The target is the molybdopterin synthase sulfur carrier subunit of Corynebacterium otitidis, with the sequence: MAVVVRLYAGAREAAGAERVVIDHPPETLGGLVAELSRRGGATQAGTGIAEVLSRCSFLGDGRRLDEDAALGGVSTVDVMPPFAGG

The starting binder is an antibody Fv, numbered sequentially along each chain: VH: EVQLVESGGGLVQPGRSLRLSCAASGFTISDAHMHWVRQAPGKGLEWVSGIDPSKGDTGYADSVKGRFTISRDNAKNSLYLQMNSLRAEDTALYYCAKFAWGKGPPDFDKDVWGQGTMVTVSS VL: DIQMTQSPSSVSASVGDRVTITCRATQGILDDLAWYQQKPGKAPKLLIYAADTLQSGVPSRFSGSGSGTDFTLTISSLQPEDFATYYCQQRFEAPWTFGGGTKVEIK

Predicted structure:
Amino acid sequence: MAVVVRLYAGAREAAGAERVVIDHPPETLGGLVAELSRRGGATQAGTGIAEVLSRCSFLGDGRRLDEDAALGGVSTVDVMPPFAGG
Amino acid sequence: EVQLVESGGGLVQPGRSLRLSCAASGFTISDAHMHWVRQAPGKGLEWVSGIDPSKGDTGYADSVKGRFTISRDNAKNSLYLQMNSLRAEDTALYYCAKFAWGKGPPDFDKDVWGQGTMVTVSS
Amino acid sequence: DIQMTQSPSSVSASVGDRVTITCRATQGILDDLAWYQQKPGKAPKLLIYAADTLQSGVPSRFSGSGSGTDFTLTISSLQPEDFATYYCQQRFEAPWTFGGGTKVEIK
């Protein structure tokens, strides 16, 4: 089943899209992050998407996804900006 | 219904500590980005601190970094702000907030603020 | 940190006037900009997010525009209930800084 990925702030900038559809999603969040990273992209400041994603938090259907969580039954993943501002 | 209620404000002397609490209802606090925002009397809004849902990573405004600690208790569905080494310039109404992020899961489109709890730092 | 410069700091206007408030960021923030309304003794109320998206229940006389560094909130026909202070907030990068505010006073 497809997963819709929504991206915000720096992740949106790096990906060049606010929305990405993954038709055959990986089994885990780690796999999804790897796939998004392989698509490439960078922020205006030159920070690559893999580095950006490493700082983000993730929601699956409105619920937090812990590190390398299973994506079974998840239809939407939200890529939320980090709070590391200092 | 989604609701945030702050408590724990009061009058304290400079250099002392105070702990603010925010009780959340109508949603699971660990599934949301949660924030503290303050407003000094007659002044504008200042973002103070935030905590993210999945990793629990925290962020702070430069003005409070090293003195304030945000935390949450998932069992009590509550957010906290530990404020140490308080200064007169920390005098403000402190809000607990959840920001809207756009269309998405039910809680994404809701911007929720508490009523605020007043902290006065004075000799 | 991203600083938000909001202008004017205050405006005095009559009912029915068009009011324009601007907000400038020190670096590009895409369209990650919110506008809040605050009345005395009340918590801030979200009007607009993503620079131009009207929050549910907000009157259509409020509109937002802009991207990058320059953003505008417009009240097309000022009403008595619009007497308030308005804040912009960037949501691109922590700390999620607010502008200094614009007080709208009705003559």
């Amino acid at each position: 089943m497809a997963v819709v990925v929504r991206l915000y702030a720096g992740a949106r900038e790096a990906a060049g899209a606010e929305r990405v559809v993954i038709d055959h999603p990986p089994e885990t969040l780690g796999g999804l992050v790897a796939e998004l990273s392989r698509r490439g992209g960078a922020t205006q400041a030159g920070t690559g998407i893999a580095e950006v994603l490493s700082r983000c938090s993730f929601l699956g259907d409105g619920r937090r996804l812990d590190e390398d969580a299973a994506l079974g039954g998840v239809s939407t993943v939200d890529v939320m900006p980090p709070f590391a501002g200092g | 219904e989604v609701q945030l209620v702050e408590s724990g404000g009061g009058l304290v002397q400079p250099g002392r500590s105070l702990r603010l609490s925010c009780a959340a209802s109508g949603f699971t606090i660990s599934d949301a980005h949660m924030h503290w925002v303050r407003q000094a009397p007659g002044k504008g809004l200042e973002w103070v601190s935030g905590i993210d849902p999945s990793k629990g990573d925290t962020g702070y405004a430069d003005s409070v970094k090293g003195r304030f600690t945000i935390s949450r208790d998932n069992a009590k569905n509550s957010l906290y702000l530990q404020m140490n080494s308080l200064r007169a310039e920390d005098t403000a109404l402190y809000y607990c907030a959840k920001f809207a992020w756009g269309k998405g899961p039910p809680d994404f489109d809701k911007d929720v603020w508490g009523q605020g709890t007043m902290v006065t730092v004075s000799s | 940190d991203i600083q938000m410069t909001q202008s004017p700091s205050s405006v005095s206007a009559s009912v029915g006037d068009r009011v324009t408030i601007t907000c400038r960021a020190t670096q590009g923030i895409l369209d990650d900009l919110a506008w809040y309304q605050q009345k005395p003794g009340k918590a801030p109320k979200l009007l607009i997010y993503a620079a131009d998206t009207l929050q549910s229940g907000v009157p259509s006389r409020f509109s937002g525009s802009g991207s990058g560094t320059d953003f505008t909130l417009t009240i097309s026909s000022l009403q008595p209930e619009d007497f308030a202070t308005y804040y912009c907030q960037q949501r691109f990068e922590a700390p999620w800084t607010f502008g200094g505010g614009t007080k709208v006073e009705i003559k």

The target's site centres on strand residues Y8 and L59 and a loop containing M80, P81 and F83, a largely nonpolar surface met mainly by the heavy chain. On either side, target R63 and R64 meet CDR-H1, while helical R12 and E13 meet the light chain. Every structure and binding outcome here is a prediction, unsupported by experimental measurement. Each candidate is compared with its parent, the best design up to that point.

In the heavy-chain F108W + light-chain R91F variant, predicted recognition of the target is poorer. In CDR-H3, F108 lies against target Y8, L59, D78 and M80; the larger indole trades Y8 and M80 for G62, suggesting a worse fit. Light-chain position 91, in CDR-L3, only grazes target A9 with either side chain.

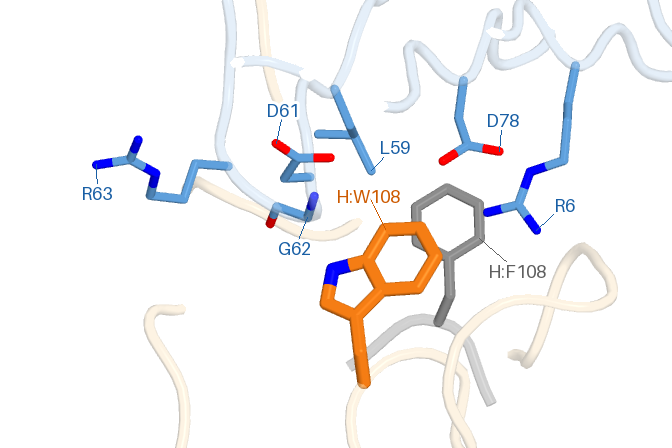
Heavy-chain F108W near target L59, G62 and D78, with the parent overlaid on the new pose (old side chain gray, new orange, target blue). These views use one predicted model apiece and draw its polar contacts as dashes; some don't hold up in repeat predictions, and the text doesn't count them.

For predicted binding, heavy-chain G50W + F108L is very harmful. No reliable pose emerges, so the new contacts are unknown. Tryptophan may crowd CDR-H2 where glycine skirts target F83, while leucine offers less surface to target Y8 and M80.

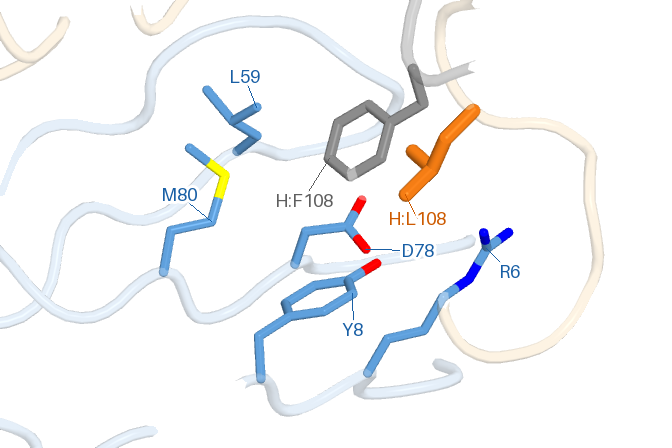
Heavy-chain F108L with target Y8, L59, D78 and M80.

Introduced into the parent, light-chain A94D + W96H produces a large loss in predicted binding. Both original CDR-L3 residues contact target F83, and W96 also meets target P81. The variant cannot be placed with confidence, perhaps because charged and polar groups suit this hydrophobic patch poorly.

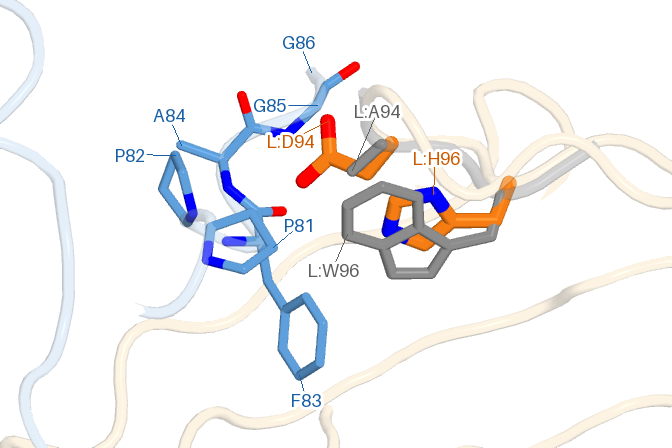
Light-chain A94D + W96H, overlaid on the parent's pose, near target P81 and F83.

In the heavy-chain D31W + T58L variant, modelled recognition is weaker. In CDR-H1, W31 lies against target R63 and R64 but lacks the aspartate's hydrogen bond to the R64 backbone, and neighbouring S30 loses its bond to R64. Position 58, in CDR-H2, remains peripheral, so the lost polar contacts are the likelier cause.

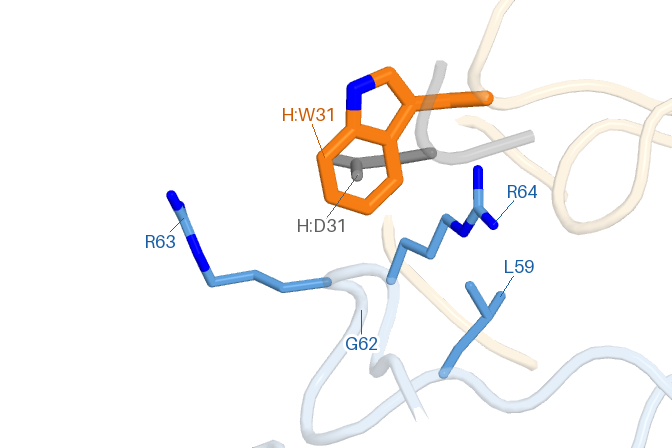
Heavy-chain D31W with target R63 and R64.

For computed binding, heavy-chain G104D + light-chain F92D is severely detrimental. In the parent, G104 of CDR-H3 brushes target R6, and F92 of CDR-L3 covers target A9, G10 and E13. The variant's pose is uncertain, but a carboxylate at 92 could repel E13.

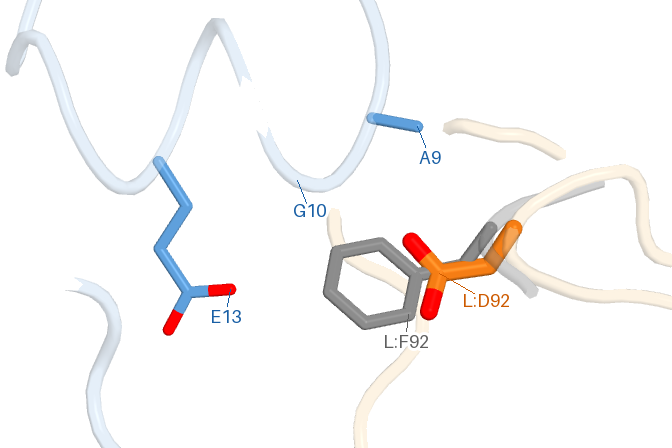
Light-chain F92D with target A9, G10 and E13.

Heavy-chain H35Y + K103M produces a steep drop in predicted binding. No dependable complex is obtained. Tyrosine may be too large where H35 of CDR-H1 meets target F83; K103 of CDR-H3 bonds to target R6 through its backbone, which methionine could in principle also do.

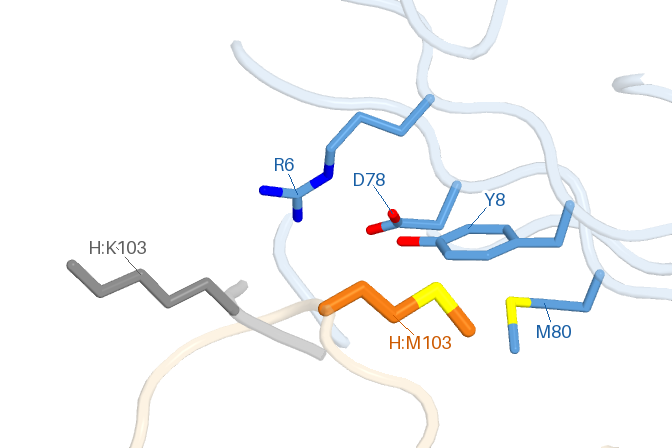
Heavy-chain K103M, overlaid on the parent's pose, near target R6 and Y8.

In the heavy-chain H33F + W101Q variant, predicted recognition is far poorer. The parent's H33, in CDR-H1, contacts target M80 and F83 and hydrogen-bonds to the P81 backbone, while W101, in CDR-H3, covers target Y8, M80 and P81. The pose becomes unreliable, plausibly because phenylalanine cannot make that bond and glutamine gives up the aromatic surface.

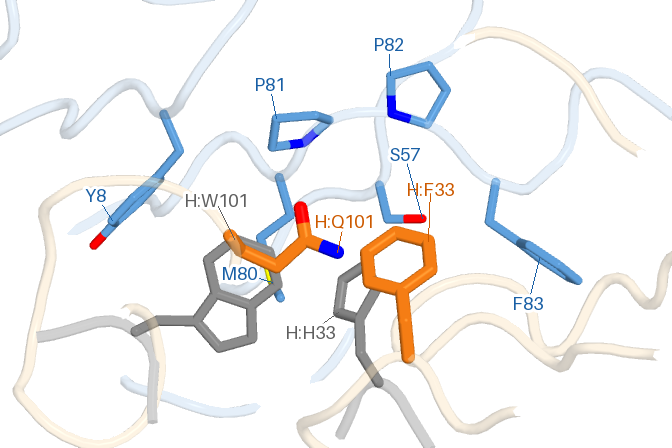
Heavy-chain H33F + W101Q with target Y8, M80, P81 and F83.

For modelled binding, heavy-chain I51L + K55P is highly unfavourable. Within CDR-H2, I51 hardly reaches target F83, whereas K55 hydrogen-bonds to the backbone of target S54 and C56. Proline removes that donor and may distort the loop, though no trustworthy pose is available to show it.

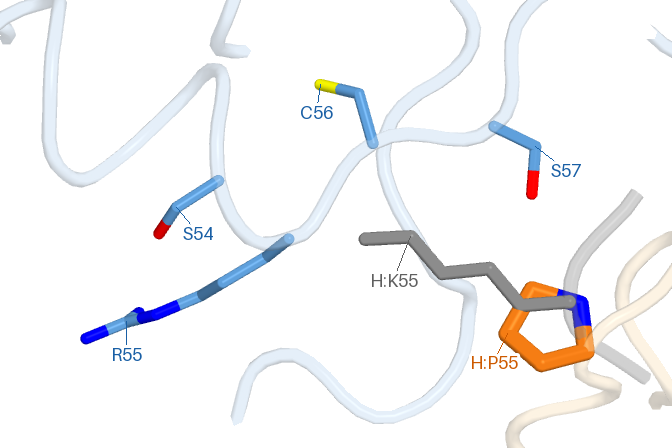
Heavy-chain K55P with target S54 and C56.

Introduced into the parent, heavy-chain S54H + G104P lowers predicted binding. In CDR-H2, position 54 shifts its contact from target R64 to target S57, while proline, like glycine, only grazes target R6. Heavy-chain S30 and H33 lose their hydrogen bonds, suggesting a disturbance that spreads to CDR-H1.

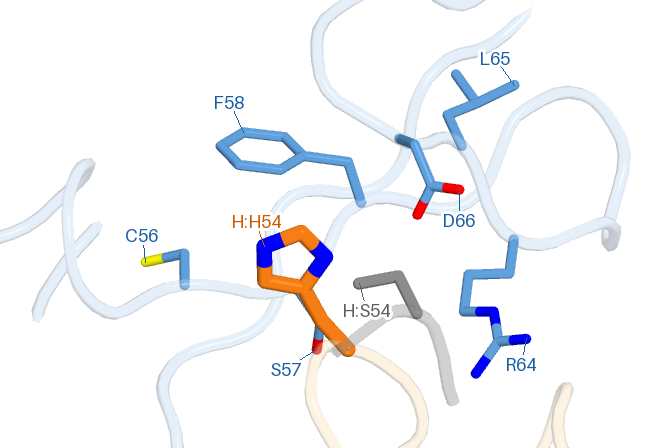
Heavy-chain S54H with target S57 and R64.

In the heavy-chain G104P + light-chain F92Y variant, computed recognition is poorer. Light-chain Y92 gains a hydrogen bond to target E13 but loses contact with G10. Heavy-chain P104 takes over the backbone bond to target R6 from K103, and P105 leaves target D61 and G62. This CDR-H3 rearrangement may outweigh the new bond.

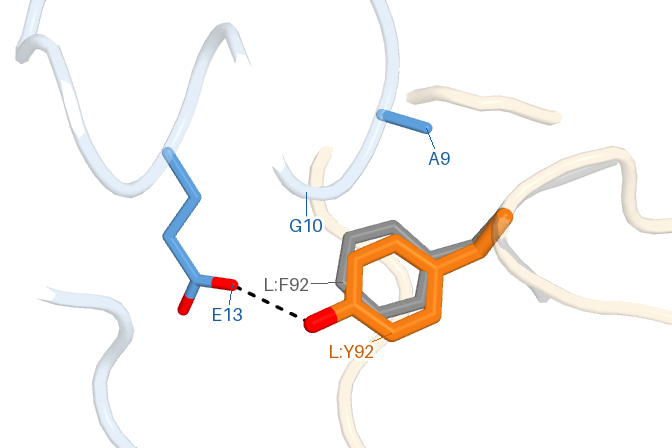
Light-chain F92Y with target A9, G10 and E13.

For predicted binding, heavy-chain W101F + light-chain F92H is beneficial. Heavy-chain F101 keeps target M80 and P81 while releasing Y8, and K103 loses its bond to target R6. Light-chain H92 rests against target A9 and E13 and hydrogen-bonds to E13, so a compact polar ring may suit this acidic edge. Neither substitution is isolated, and both pass into the new parent.

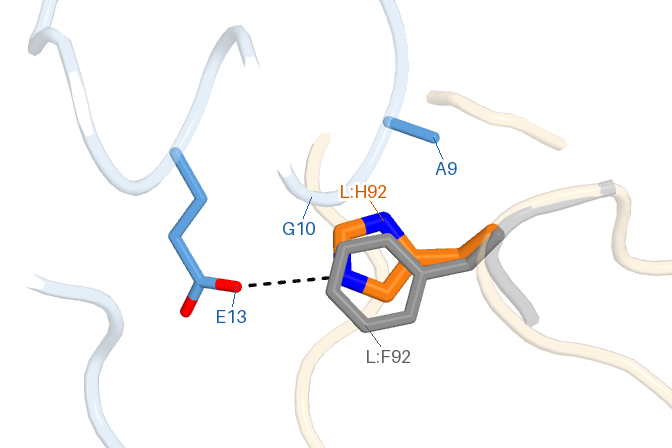
Light-chain F92H with target A9, G10 and E13.

Introduced into this parent, heavy-chain S54F + light-chain L30A causes a large loss in expected binding. Heavy-chain S54 here contacts target R64 and bonds to the L65 backbone, while light-chain L30, in CDR-L1, lies against target R12 and E13. No convincing pose results; losing both the hydroxyl and the leucine's surface may weaken the two flanks together.

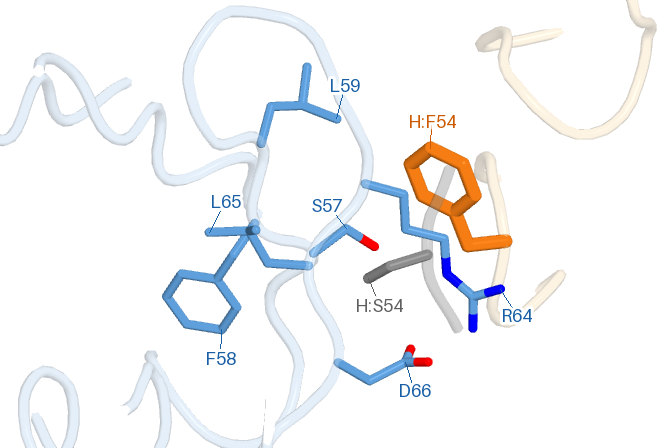
Heavy-chain S54F with target R64 and L65.

In the heavy-chain G50P + S54F variant, predicted recognition is weaker. P50 reaches target A84, and F54 lies against target L59 and R64 without the serine's bond to L65. Heavy-chain D52 gains backbone partners at target F83 and A84, but S30 and D31 lose contacts with target R64 and R63, possibly displaced by the new ring.

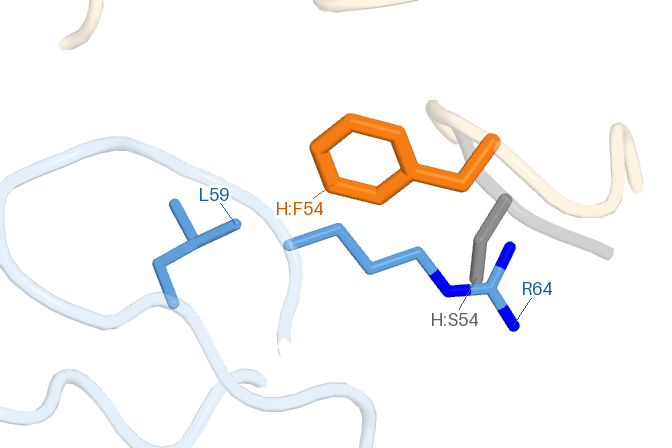
Heavy-chain S54F near target L59 and R64, with the parent overlaid on the new pose.

For modelled binding, heavy-chain G50S + F101Y is harmful. S50 now contacts target F83, Y101 exchanges target P81 for Y8, and heavy-chain D31 gains a salt bridge to target R63. However, heavy-chain H33 and light-chain W96 also lose their packing against P81, which may cost more than these additions return.

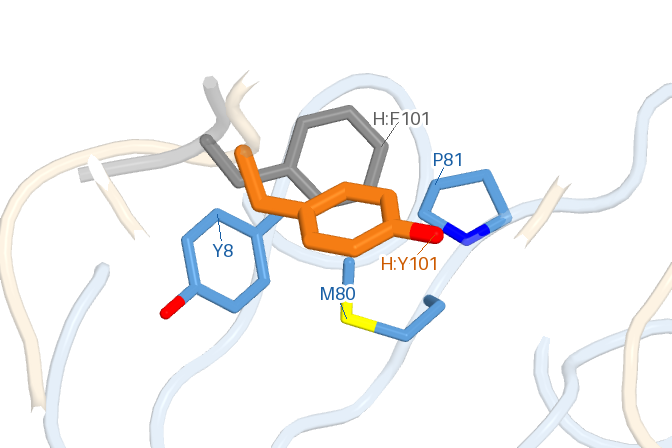
Heavy-chain F101Y with target Y8, M80 and P81.

Heavy-chain S30F + S54V reduces predicted binding. Both new side chains contact target R64, but the serines' hydrogen bonds to R64 and the L65 backbone disappear. Nonpolar contact seems a poor replacement beside this arginine.

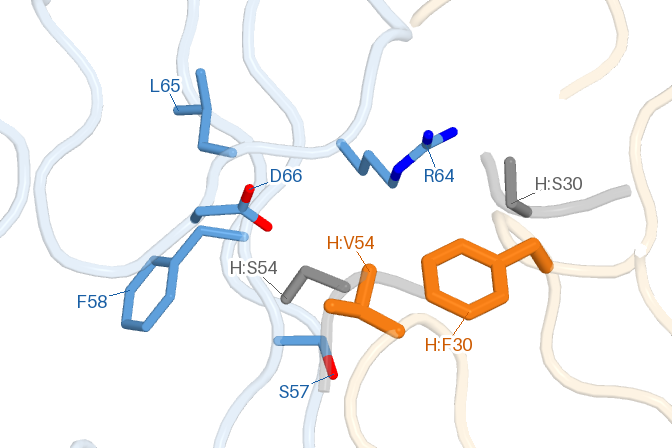
Heavy-chain S30F + S54V with target R64 and L65.

In the heavy-chain D57R + light-chain A94G variant, predicted recognition is better. Where the CDR-H2 aspartate scarcely reaches target R55 and F83, arginine lies against both and hydrogen-bonds to the backbone of target S54 and R55. Its long, donor-rich side chain appears suited to these carbonyls at a helix end. Light-chain G94 exchanges contact with target F83 for a backbone bond to P82. Although heavy-chain H33 loses target P81 and framework R72 approaches the like-charged target R64, the pair is carried forward.

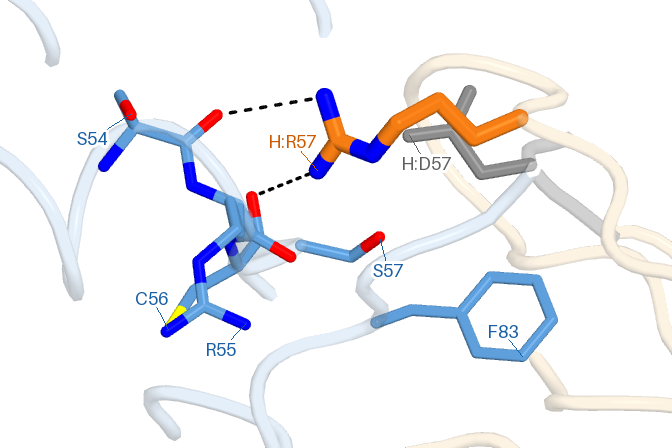
Heavy-chain D57R with target S54, R55 and F83.

For computed binding, light-chain R91L + W96F is favourable. F96 preserves the contacts with target P81 and F83, and L91, like the arginine, only skims target A9 and P81. Some heavy-chain contacts are lost, including that of F108 with target Y8, so the contacts do not explain the gain. Removing a charge near a nonpolar surface may help. Both substitutions are retained.

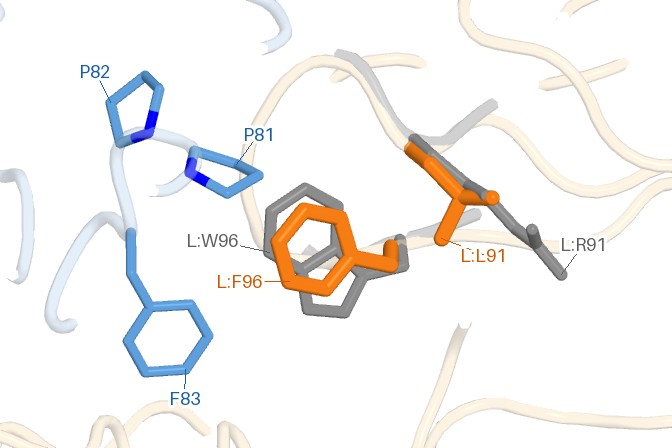
Light-chain R91L + W96F with target P81 and F83.

Introduced into the parent, heavy-chain H33E + S54K produces a large loss in predicted binding. E33 still contacts target F83 but sets a charge against its ring, while K54 shifts contact from target S57 to the positively charged R64. Heavy-chain S30 and D31 lose contacts with target R64 and R63, and both charge mismatches may contribute.

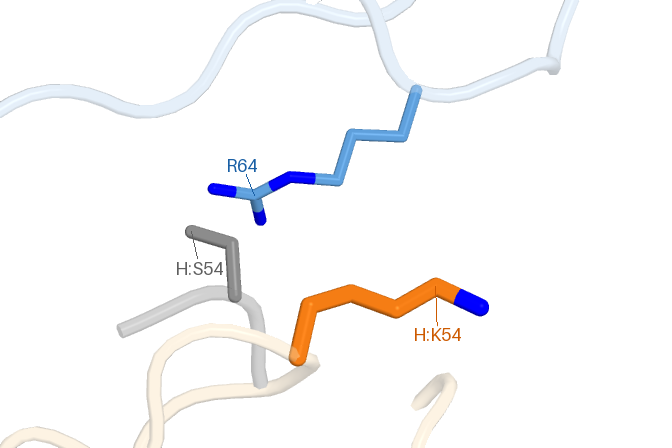
Heavy-chain S54K near target R64, with the parent overlaid on the new pose.

The best design overall combines heavy-chain D57R + W101F with light-chain R91L + F92H + A94G + W96F. Its interface is confidently modelled, and its predicted binding is far better than that of the starting Fv: VH: EVQLVESGGGLVQPGRSLRLSCAASGFTISDAHMHWVRQAPGKGLEWVSGIDPSKGRTGYADSVKGRFTISRDNAKNSLYLQMNSLRAEDTALYYCAKFAFGKGPPDFDKDVWGQGTMVTVSS VL: DIQMTQSPSSVSASVGDRVTITCRATQGILDDLAWYQQKPGKAPKLLIYAADTLQSGVPSRFSGSGSGTDFTLTISSLQPEDFATYYCQQLHEGPFTFGGGTKVEIK

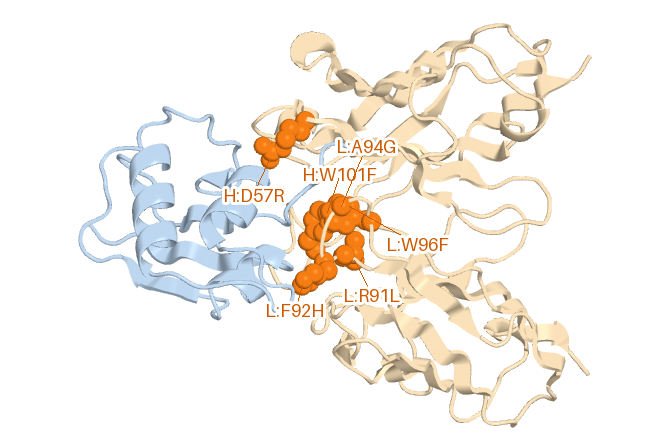
The final complex, with the target pale blue, the binder pale orange and the substituted side chains as orange spheres.

The predictions favour moderately sized aromatic side chains over the target's nonpolar centre: heavy-chain F101 on M80 and P81, heavy-chain F108 on L59, heavy-chain H33 on F83, and light-chain F96 on P81 and F83. Around this centre they favour polar partners. Heavy-chain R57 bonds to the backbone from target S54 to C56, and heavy-chain S30 and D31 hold target R64. Light-chain H92 engages target G10 and E13, light-chain G94 bonds to the P82 backbone, and light-chain D31 and D32, never varied, form salt bridges with target R12.

The predictions disfavour acidic residues facing target F83 or E13, bulky or basic replacements for heavy-chain S54, nonpolar replacements for heavy-chain S30 and D31, and proline in CDR-H2 or at heavy-chain 104. Because every candidate carries paired substitutions, these preferences are inferences from combinations, and no single residue's contribution is established.